Side-chain preferences of an antibody Fv modelled against ribosomal-protein-alanine N-acetyltransferase

The starting design was an antibody Fv, with a heavy chain (HC) and a light chain (LC), that sat across helix, strand and loop residues of ribosomal-protein-alanine N-acetyltransferase. Every structure here was predicted, and each verdict on binding was computed from the modelled interface rather than measured. Residues are numbered sequentially along each chain, not by an antibody convention.

Target sequence: MIRRCTEEDIPQVAEIENLSFSRPYPAFVFKKYLRARFLVHEEEGKITGYIIGVKMGSKGIIISLAVHPEYRGKGHGKKLIEELVRIMDAGIIELQVRRSNTEALKFYQSVGFERKGILPAYYGDGEDAVVMFMKKG

Starting Fv sequences: VH: QVQLVESGPGRVKPSQTLSLTCTVSGDSVYRPGVSLNWIRQPAGKELEWIGRIDFLMESSYNPSLKSRVTISVDRSKNEFSLTLNSVTAADTAVYFCGRFSLEQRKFYWGQGTLVTVSS VL: AIQMTQSPSTLSASVGDRVTITCRASQDVDTWLAWYQQKPGKAPKLLIYDASTLESGVPTRFSGSGSGTEFTLTISSLQPDDFASYYCQQDRYTSTFGRGTKVEIK

CDR-H1 and CDR-H2 lay against the target's strand residues Met56 and Ile63 and its helical Tyr33 and Arg35. CDR-H3 reached the loops around target Tyr25 and Tyr122, while the LC covered target Pro26, Phe28 and Val29 and formed a salt bridge from LC Asp50 to target Arg23. Each mutant was made from the running best, initially this design, and compared with it.

HC Phe55→Ala was predicted to impair binding. The CDR-H2 phenylalanine had packed against target Tyr33 and Ile63, and the mutant could not be placed reliably on the target. A methyl group probably left too much of this hydrophobic surface uncovered.

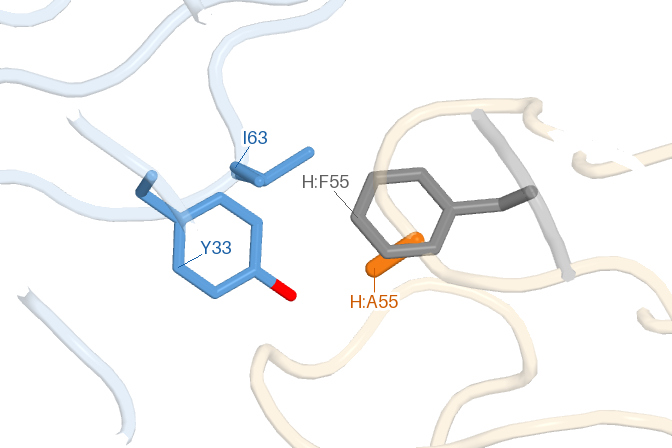
HC Phe55→Ala beside target Tyr33 and Ile63, with the old side chain in gray, the new one in orange and target residues in blue. The close-ups each come from a single predicted structure, whose polar contacts are dashed; the text counts only contacts that most of the models share.

The combination HC Tyr30→Ser + HC Arg31→Asn + HC Leu56→Phe was predicted to be deleterious. In CDR-H1, HC Tyr30 had rested on target Met56, and HC Arg31 had grazed target Gln96, Leu119 and Tyr122. HC Leu56, in CDR-H2, had only brushed target Lys32, Arg35 and Val54. Loss of the tyrosine ring was a plausible cause, but the mutant's position was uncertain and no single mutation could be blamed.

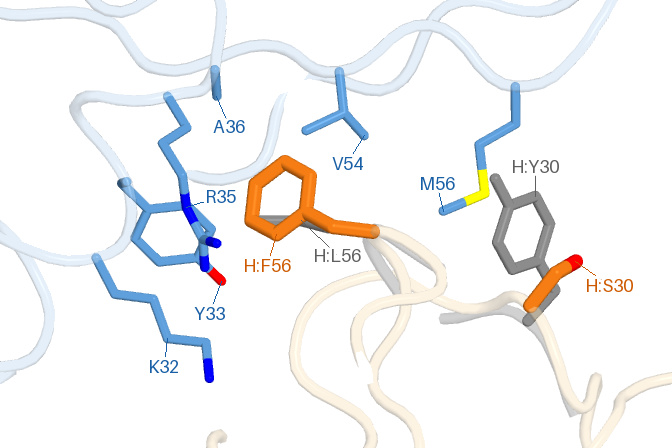
HC Leu56→Phe and HC Tyr30→Ser near target Lys32, Tyr33, Arg35, Ala36, Val54 and Met56.

For HC Arg105→Val, the prediction was impaired binding. This CDR-H3 arginine lay close to the like charge of target Arg23, but it also hydrogen-bonded to the backbone of target Pro24. The mutant gave no dependable model of the complex, which suggested that a long, polar side chain was worth more here than relief from repulsion.

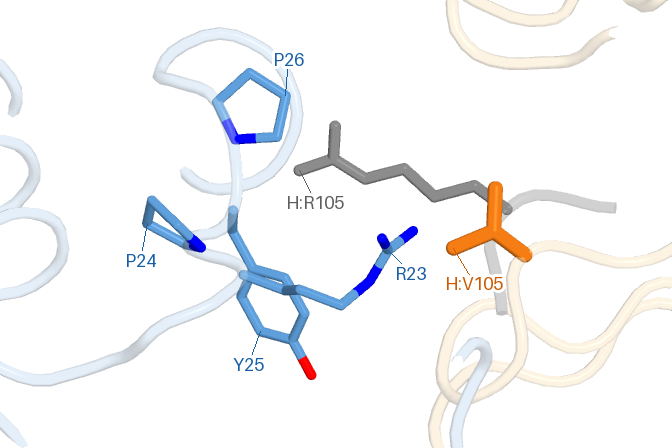
HC Arg105→Val, overlaid on the earlier design's pose, with target Arg23, Pro24, Tyr25 and Pro26.

HC Glu58→Asp was predicted to be neutral. The CDR-H2 glutamate had packed against target Arg35 and formed a salt bridge with it. The shorter aspartate kept the bridge without the packing, and HC Asp54 gained a salt bridge to target Lys32. These changes brought no net advantage, and the glutamate stayed.

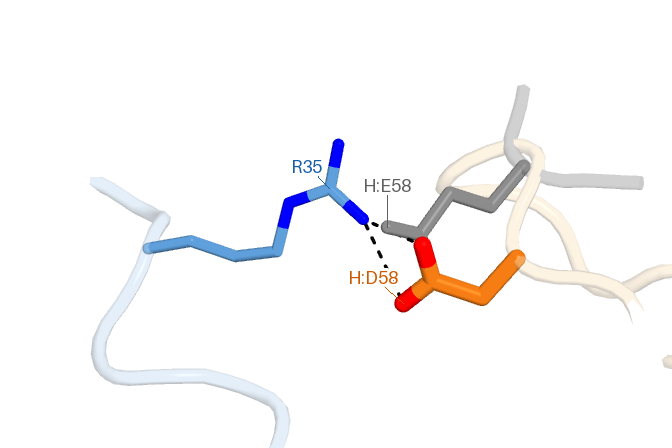
HC Glu58→Asp next to target Arg35.

Binding was predicted to suffer with HC Phe55→Asn. As with alanine, the ring that had covered target Tyr33 and Ile63 was gone, and no trustworthy arrangement emerged. The two results together suggested a need for hydrophobic bulk that neither a methyl group nor a polar amide could meet.

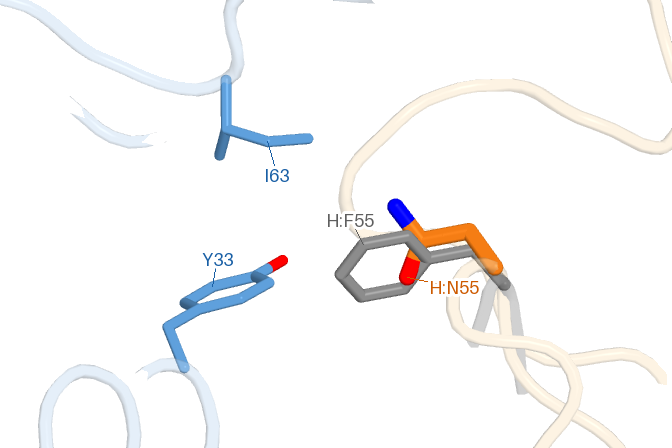
HC Phe55→Asn with target Tyr33 and Ile63.

LC Trp32→Ile was predicted to be deleterious. The CDR-L1 tryptophan had spanned target Pro26, Phe28 and Val29, and without it the placement of the Fv became doubtful. Isoleucine is also hydrophobic, so the broad, flat face of the indole was probably what suited this patch.

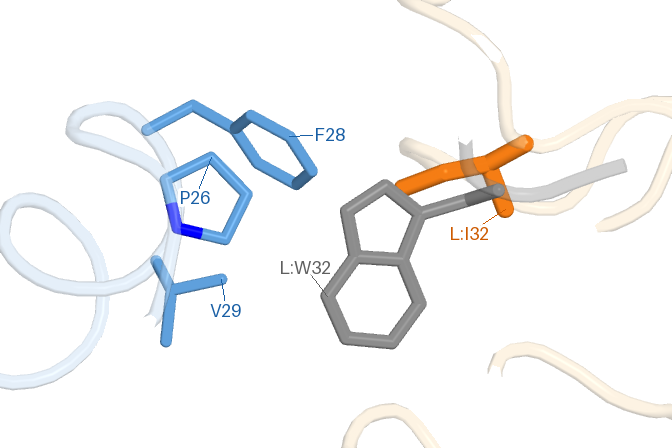
LC Trp32→Ile beside target Pro26, Phe28 and Val29.

HC Glu103→Val was predicted to improve binding. The CDR-H3 glutamate had hydrogen-bonded to target Tyr25, packed against target Tyr25 and Tyr122, and made a backbone-to-backbone hydrogen bond with target Gly124. Valine gave up those bonds and settled against target Tyr122 and Tyr123. Elsewhere, HC Asp54 formed a salt bridge with target Lys32, and LC Tyr93 hydrogen-bonded to the backbone of target Phe28. A compact nonpolar group may have suited the tyrosine rings better than a carboxylate, which is costly to strip of water. This mutant became the running best.

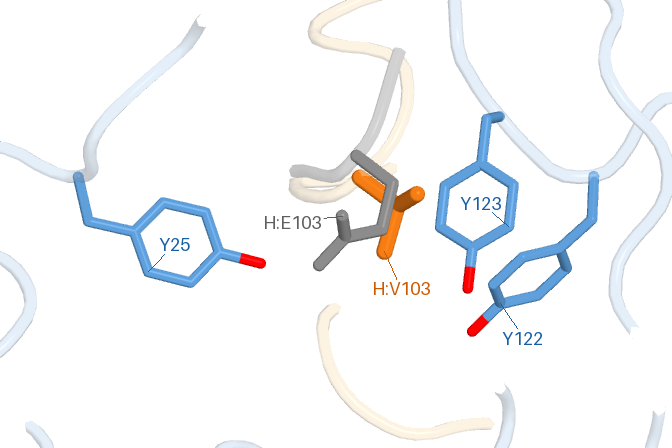
HC Glu103→Val among target Tyr25, Tyr122 and Tyr123.

HC Tyr30→Met + HC Val103→Ile + LC Tyr49→Asp was predicted to impair binding severely, and the complex could not be modelled with confidence. The mutations removed the ring on target Met56, enlarged the side chain against target Tyr122 and Tyr123, and put a charge where a framework tyrosine had skimmed target Gly124. Any of these could have contributed, so the result did not establish that isoleucine was too large.

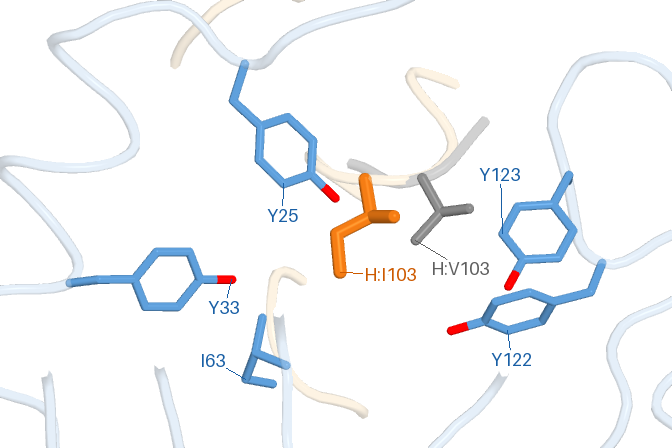
HC Val103→Ile, overlaid on the earlier design's pose, with target Tyr25, Tyr33, Ile63, Tyr122 and Tyr123.

The pair HC Gly33→Lys + HC Leu56→Phe was predicted to be beneficial and was carried forward. The CDR-H1 glycine had scarcely reached target Tyr33, whereas lysine packed along target Ile63 and hydrogen-bonded to its backbone and to target Tyr25. At HC position 56, leucine's packing on target Val54 gave way to a ring lying against target Tyr33, Arg35 and Ala36. HC Pro32 shifted from target Ile61 to Val54 and gained a backbone hydrogen bond to target Tyr33. HC Phe55 lost its contact with that tyrosine, and LC Tyr93 lost its hydrogen bond to target Phe28.

Both new side chains appeared to fill underused space, but their contributions could not be separated. HC Leu56→Phe had also been part of an unfavorable triple mutant, so it did not assure a gain.

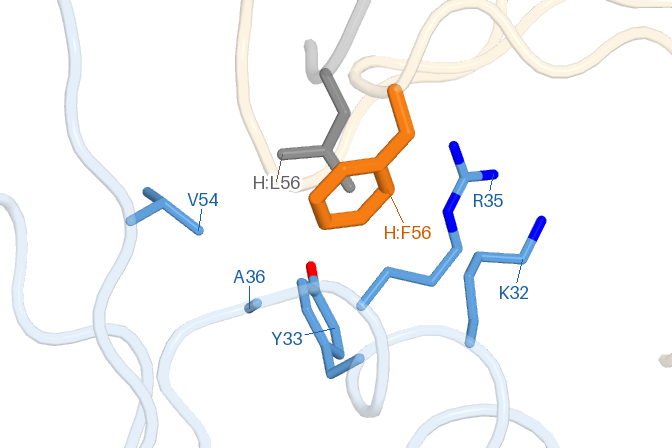
HC Leu56→Phe with target Lys32, Tyr33, Arg35, Ala36 and Val54.

With HC Pro32→Trp + HC Glu58→Leu, the predicted effect was strongly deleterious, and no credible binding geometry was found. The proline had nestled against target Val54, Met56 and Ile63, with its backbone bonded to target Tyr33, while the glutamate had paired with target Arg35. Tryptophan may have overfilled a snug site, although the accompanying loss of charge prevented a firm assignment.

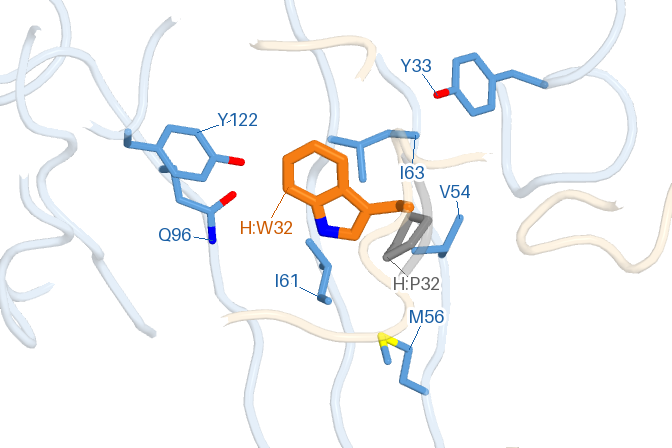
HC Pro32→Trp near target Tyr33, Val54, Met56, Ile61, Ile63, Gln96 and Tyr122.

LC Arg92→Tyr was predicted to improve binding. The CDR-L3 arginine had packed on target Phe28, and tyrosine kept this contact while extending to target Pro26. Aromatic rings pack well against both phenylalanine and proline, and removing a positive charge near target Lys32 may also have helped. The tyrosine was retained in the running best.

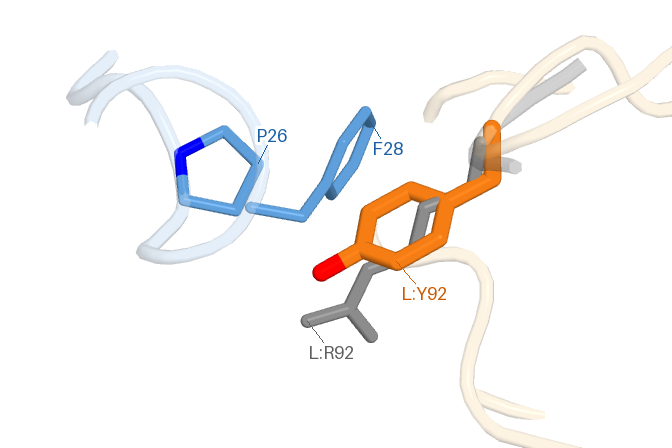
LC Arg92→Tyr beside target Pro26 and Phe28.

A beneficial effect was predicted for HC Ser35→Asp + HC Phe107→Met + LC Tyr93→Pro. The CDR-H1 serine had made no lasting contact, but aspartate formed a salt bridge with target Lys32, against which HC Asp54 now packed. LC Pro93 lay on target Phe28 as the tyrosine had, and neither residue at HC position 107 engaged the target steadily. HC Leu102 gained packing on target Tyr33 and a backbone hydrogen bond to target Tyr25. Meanwhile, LC Tyr92 lost its packing on target Pro26 and Phe28, as did LC Tyr49 on target Gly124. The new charge pair was the most evident explanation, though it was never tested alone. All three mutations were kept.

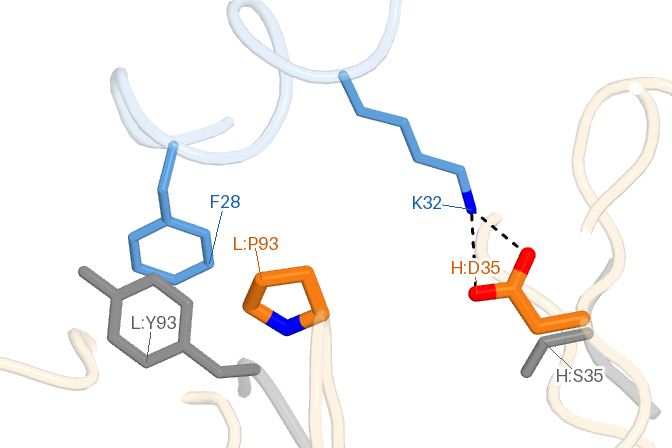
LC Tyr93→Pro and HC Ser35→Asp with target Phe28 and Lys32.

HC Tyr30→Met + HC Phe56→Trp was predicted to impair binding. Methionine made only glancing contact with target Met56, where the tyrosine had packed. Tryptophan preserved the contacts with target Tyr33, Arg35 and Ala36 but lost one that phenylalanine had by then made with target Val54, and LC Asp30 came away from target Phe28. Poorer packing at either mutated position could have accounted for the decline.

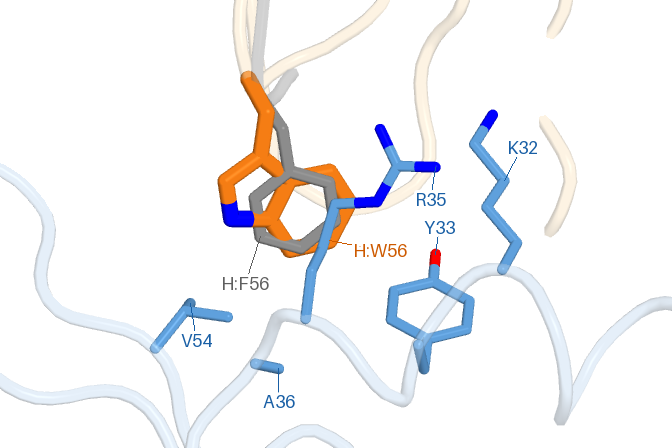
HC Phe56→Trp near target Lys32, Tyr33, Arg35, Ala36 and Val54.

HC Pro32→Gly was predicted to be highly deleterious. Glycine merely brushed target Met56 and Ile61, losing the proline's packing on target Val54, Met56 and Ile63 and its backbone hydrogen bond to target Tyr33. HC Phe55 moved from target Met56 to Tyr33, and HC Leu102 lost its bond to target Tyr25 and its packing on target Tyr33. A new contact between HC Arg31 and target Leu119 did not compensate. The spread of these changes suggested that proline both filled the site and held CDR-H1 in shape.

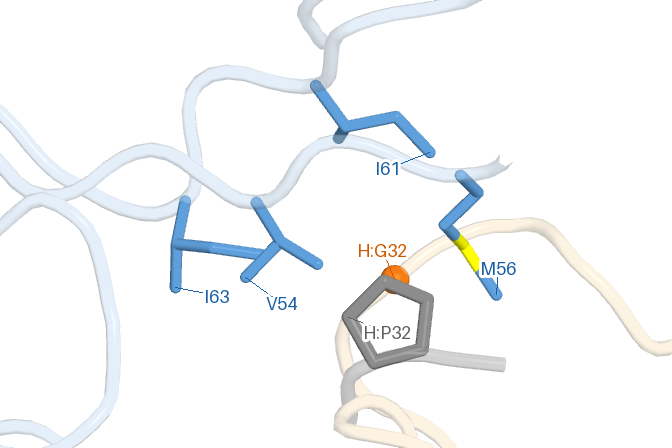
HC Pro32→Gly with target Val54, Met56, Ile61 and Ile63.

HC Leu102→Met left predicted binding essentially unchanged. The CDR-H3 leucine had packed on target Tyr25 and Tyr33 and made a backbone hydrogen bond to the former. Methionine retained only the packing on target Tyr33, and the contacts did not explain why this cost so little. Leucine remained in place.

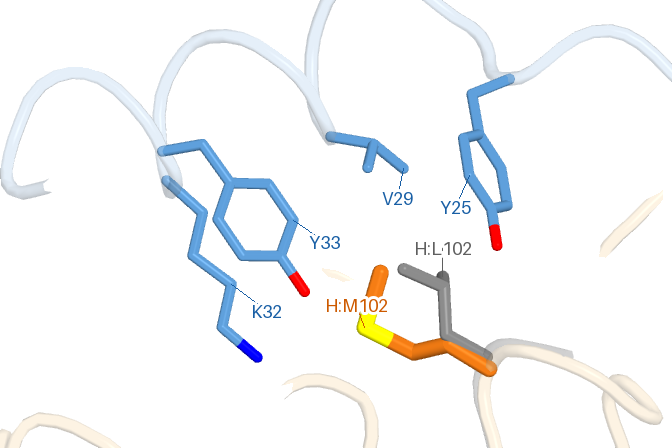
HC Leu102→Met among target Tyr25, Val29, Lys32 and Tyr33.

For HC Glu58→Ser, the predicted effect was neutral. By this stage the glutamate packed on target Arg35 without a salt bridge, and serine hardly reached it. Together with the aspartate result, this implied that the packing contributed little. The running best was unchanged.

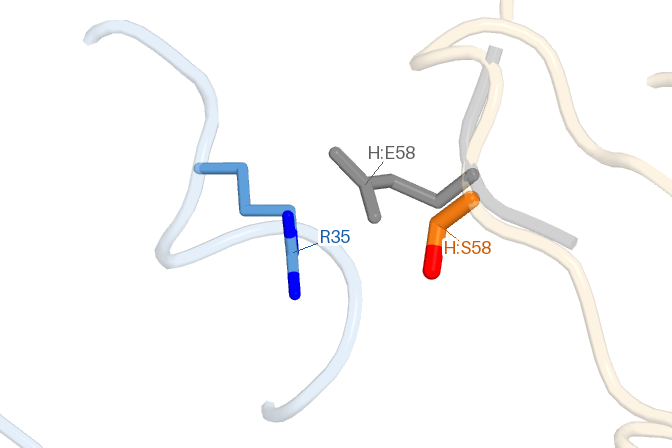
HC Glu58→Ser next to target Arg35.

The best design overall therefore carried HC Gly33→Lys + HC Ser35→Asp + HC Leu56→Phe + HC Glu103→Val + HC Phe107→Met + LC Arg92→Tyr + LC Tyr93→Pro. It was predicted to bind far better than the starting design, and its interface was modelled with confidence. In that model, LC Tyr92 packed on target Val29 and hydrogen-bonded to target Lys32.

Final Fv sequences: VH: QVQLVESGPGRVKPSQTLSLTCTVSGDSVYRPKVDLNWIRQPAGKELEWIGRIDFFMESSYNPSLKSRVTISVDRSKNEFSLTLNSVTAADTAVYFCGRFSLVQRKMYWGQGTLVTVSS VL: AIQMTQSPSTLSASVGDRVTITCRASQDVDTWLAWYQQKPGKAPKLLIYDASTLESGVPTRFSGSGSGTEFTLTISSLQPDDFASYYCQQDYPTSTFGRGTKVEIK

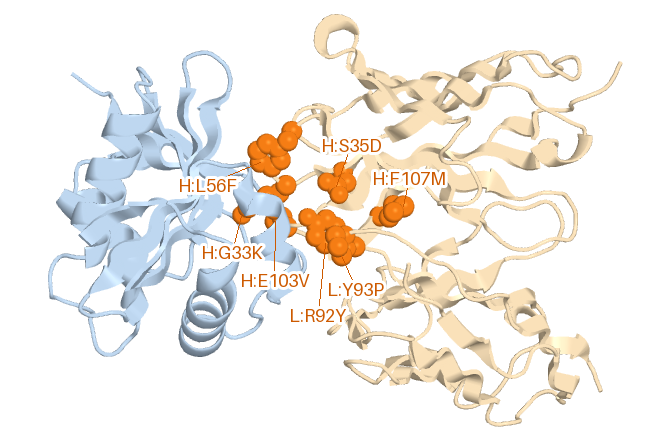
The whole final complex, with the target in pale blue, the Fv in pale orange and side chains that differ from the start as orange spheres.

Overall, the predictions favored close nonpolar packing supported by well-placed polar groups. The clearest preferences were for HC Pro32 and HC Phe55 on the hydrophobic strand surface of target Val54, Met56 and Ile63, and for LC Trp32 over target Pro26 and Phe28, with a tyrosine nearby at LC position 92. They also favored a compact HC Val103 against target Tyr122 and Tyr123, and a long, hydrogen-bonding HC Arg105 at the loop bearing target Arg23.

Support from combined mutations alone extended to HC Tyr30 on target Met56, HC Lys33 reaching the backbone of target Ile63, HC Phe56 against target Tyr33 and Arg35, and an acidic HC Asp35 opposite target Lys32. HC position 58 tolerated smaller polar residues, and HC position 102 tolerated methionine. The predictions argued against shrinking the aromatic anchors, replacing HC Pro32 with flexible glycine, or exchanging HC Arg105 for a short hydrophobic residue merely because it lay near a like charge.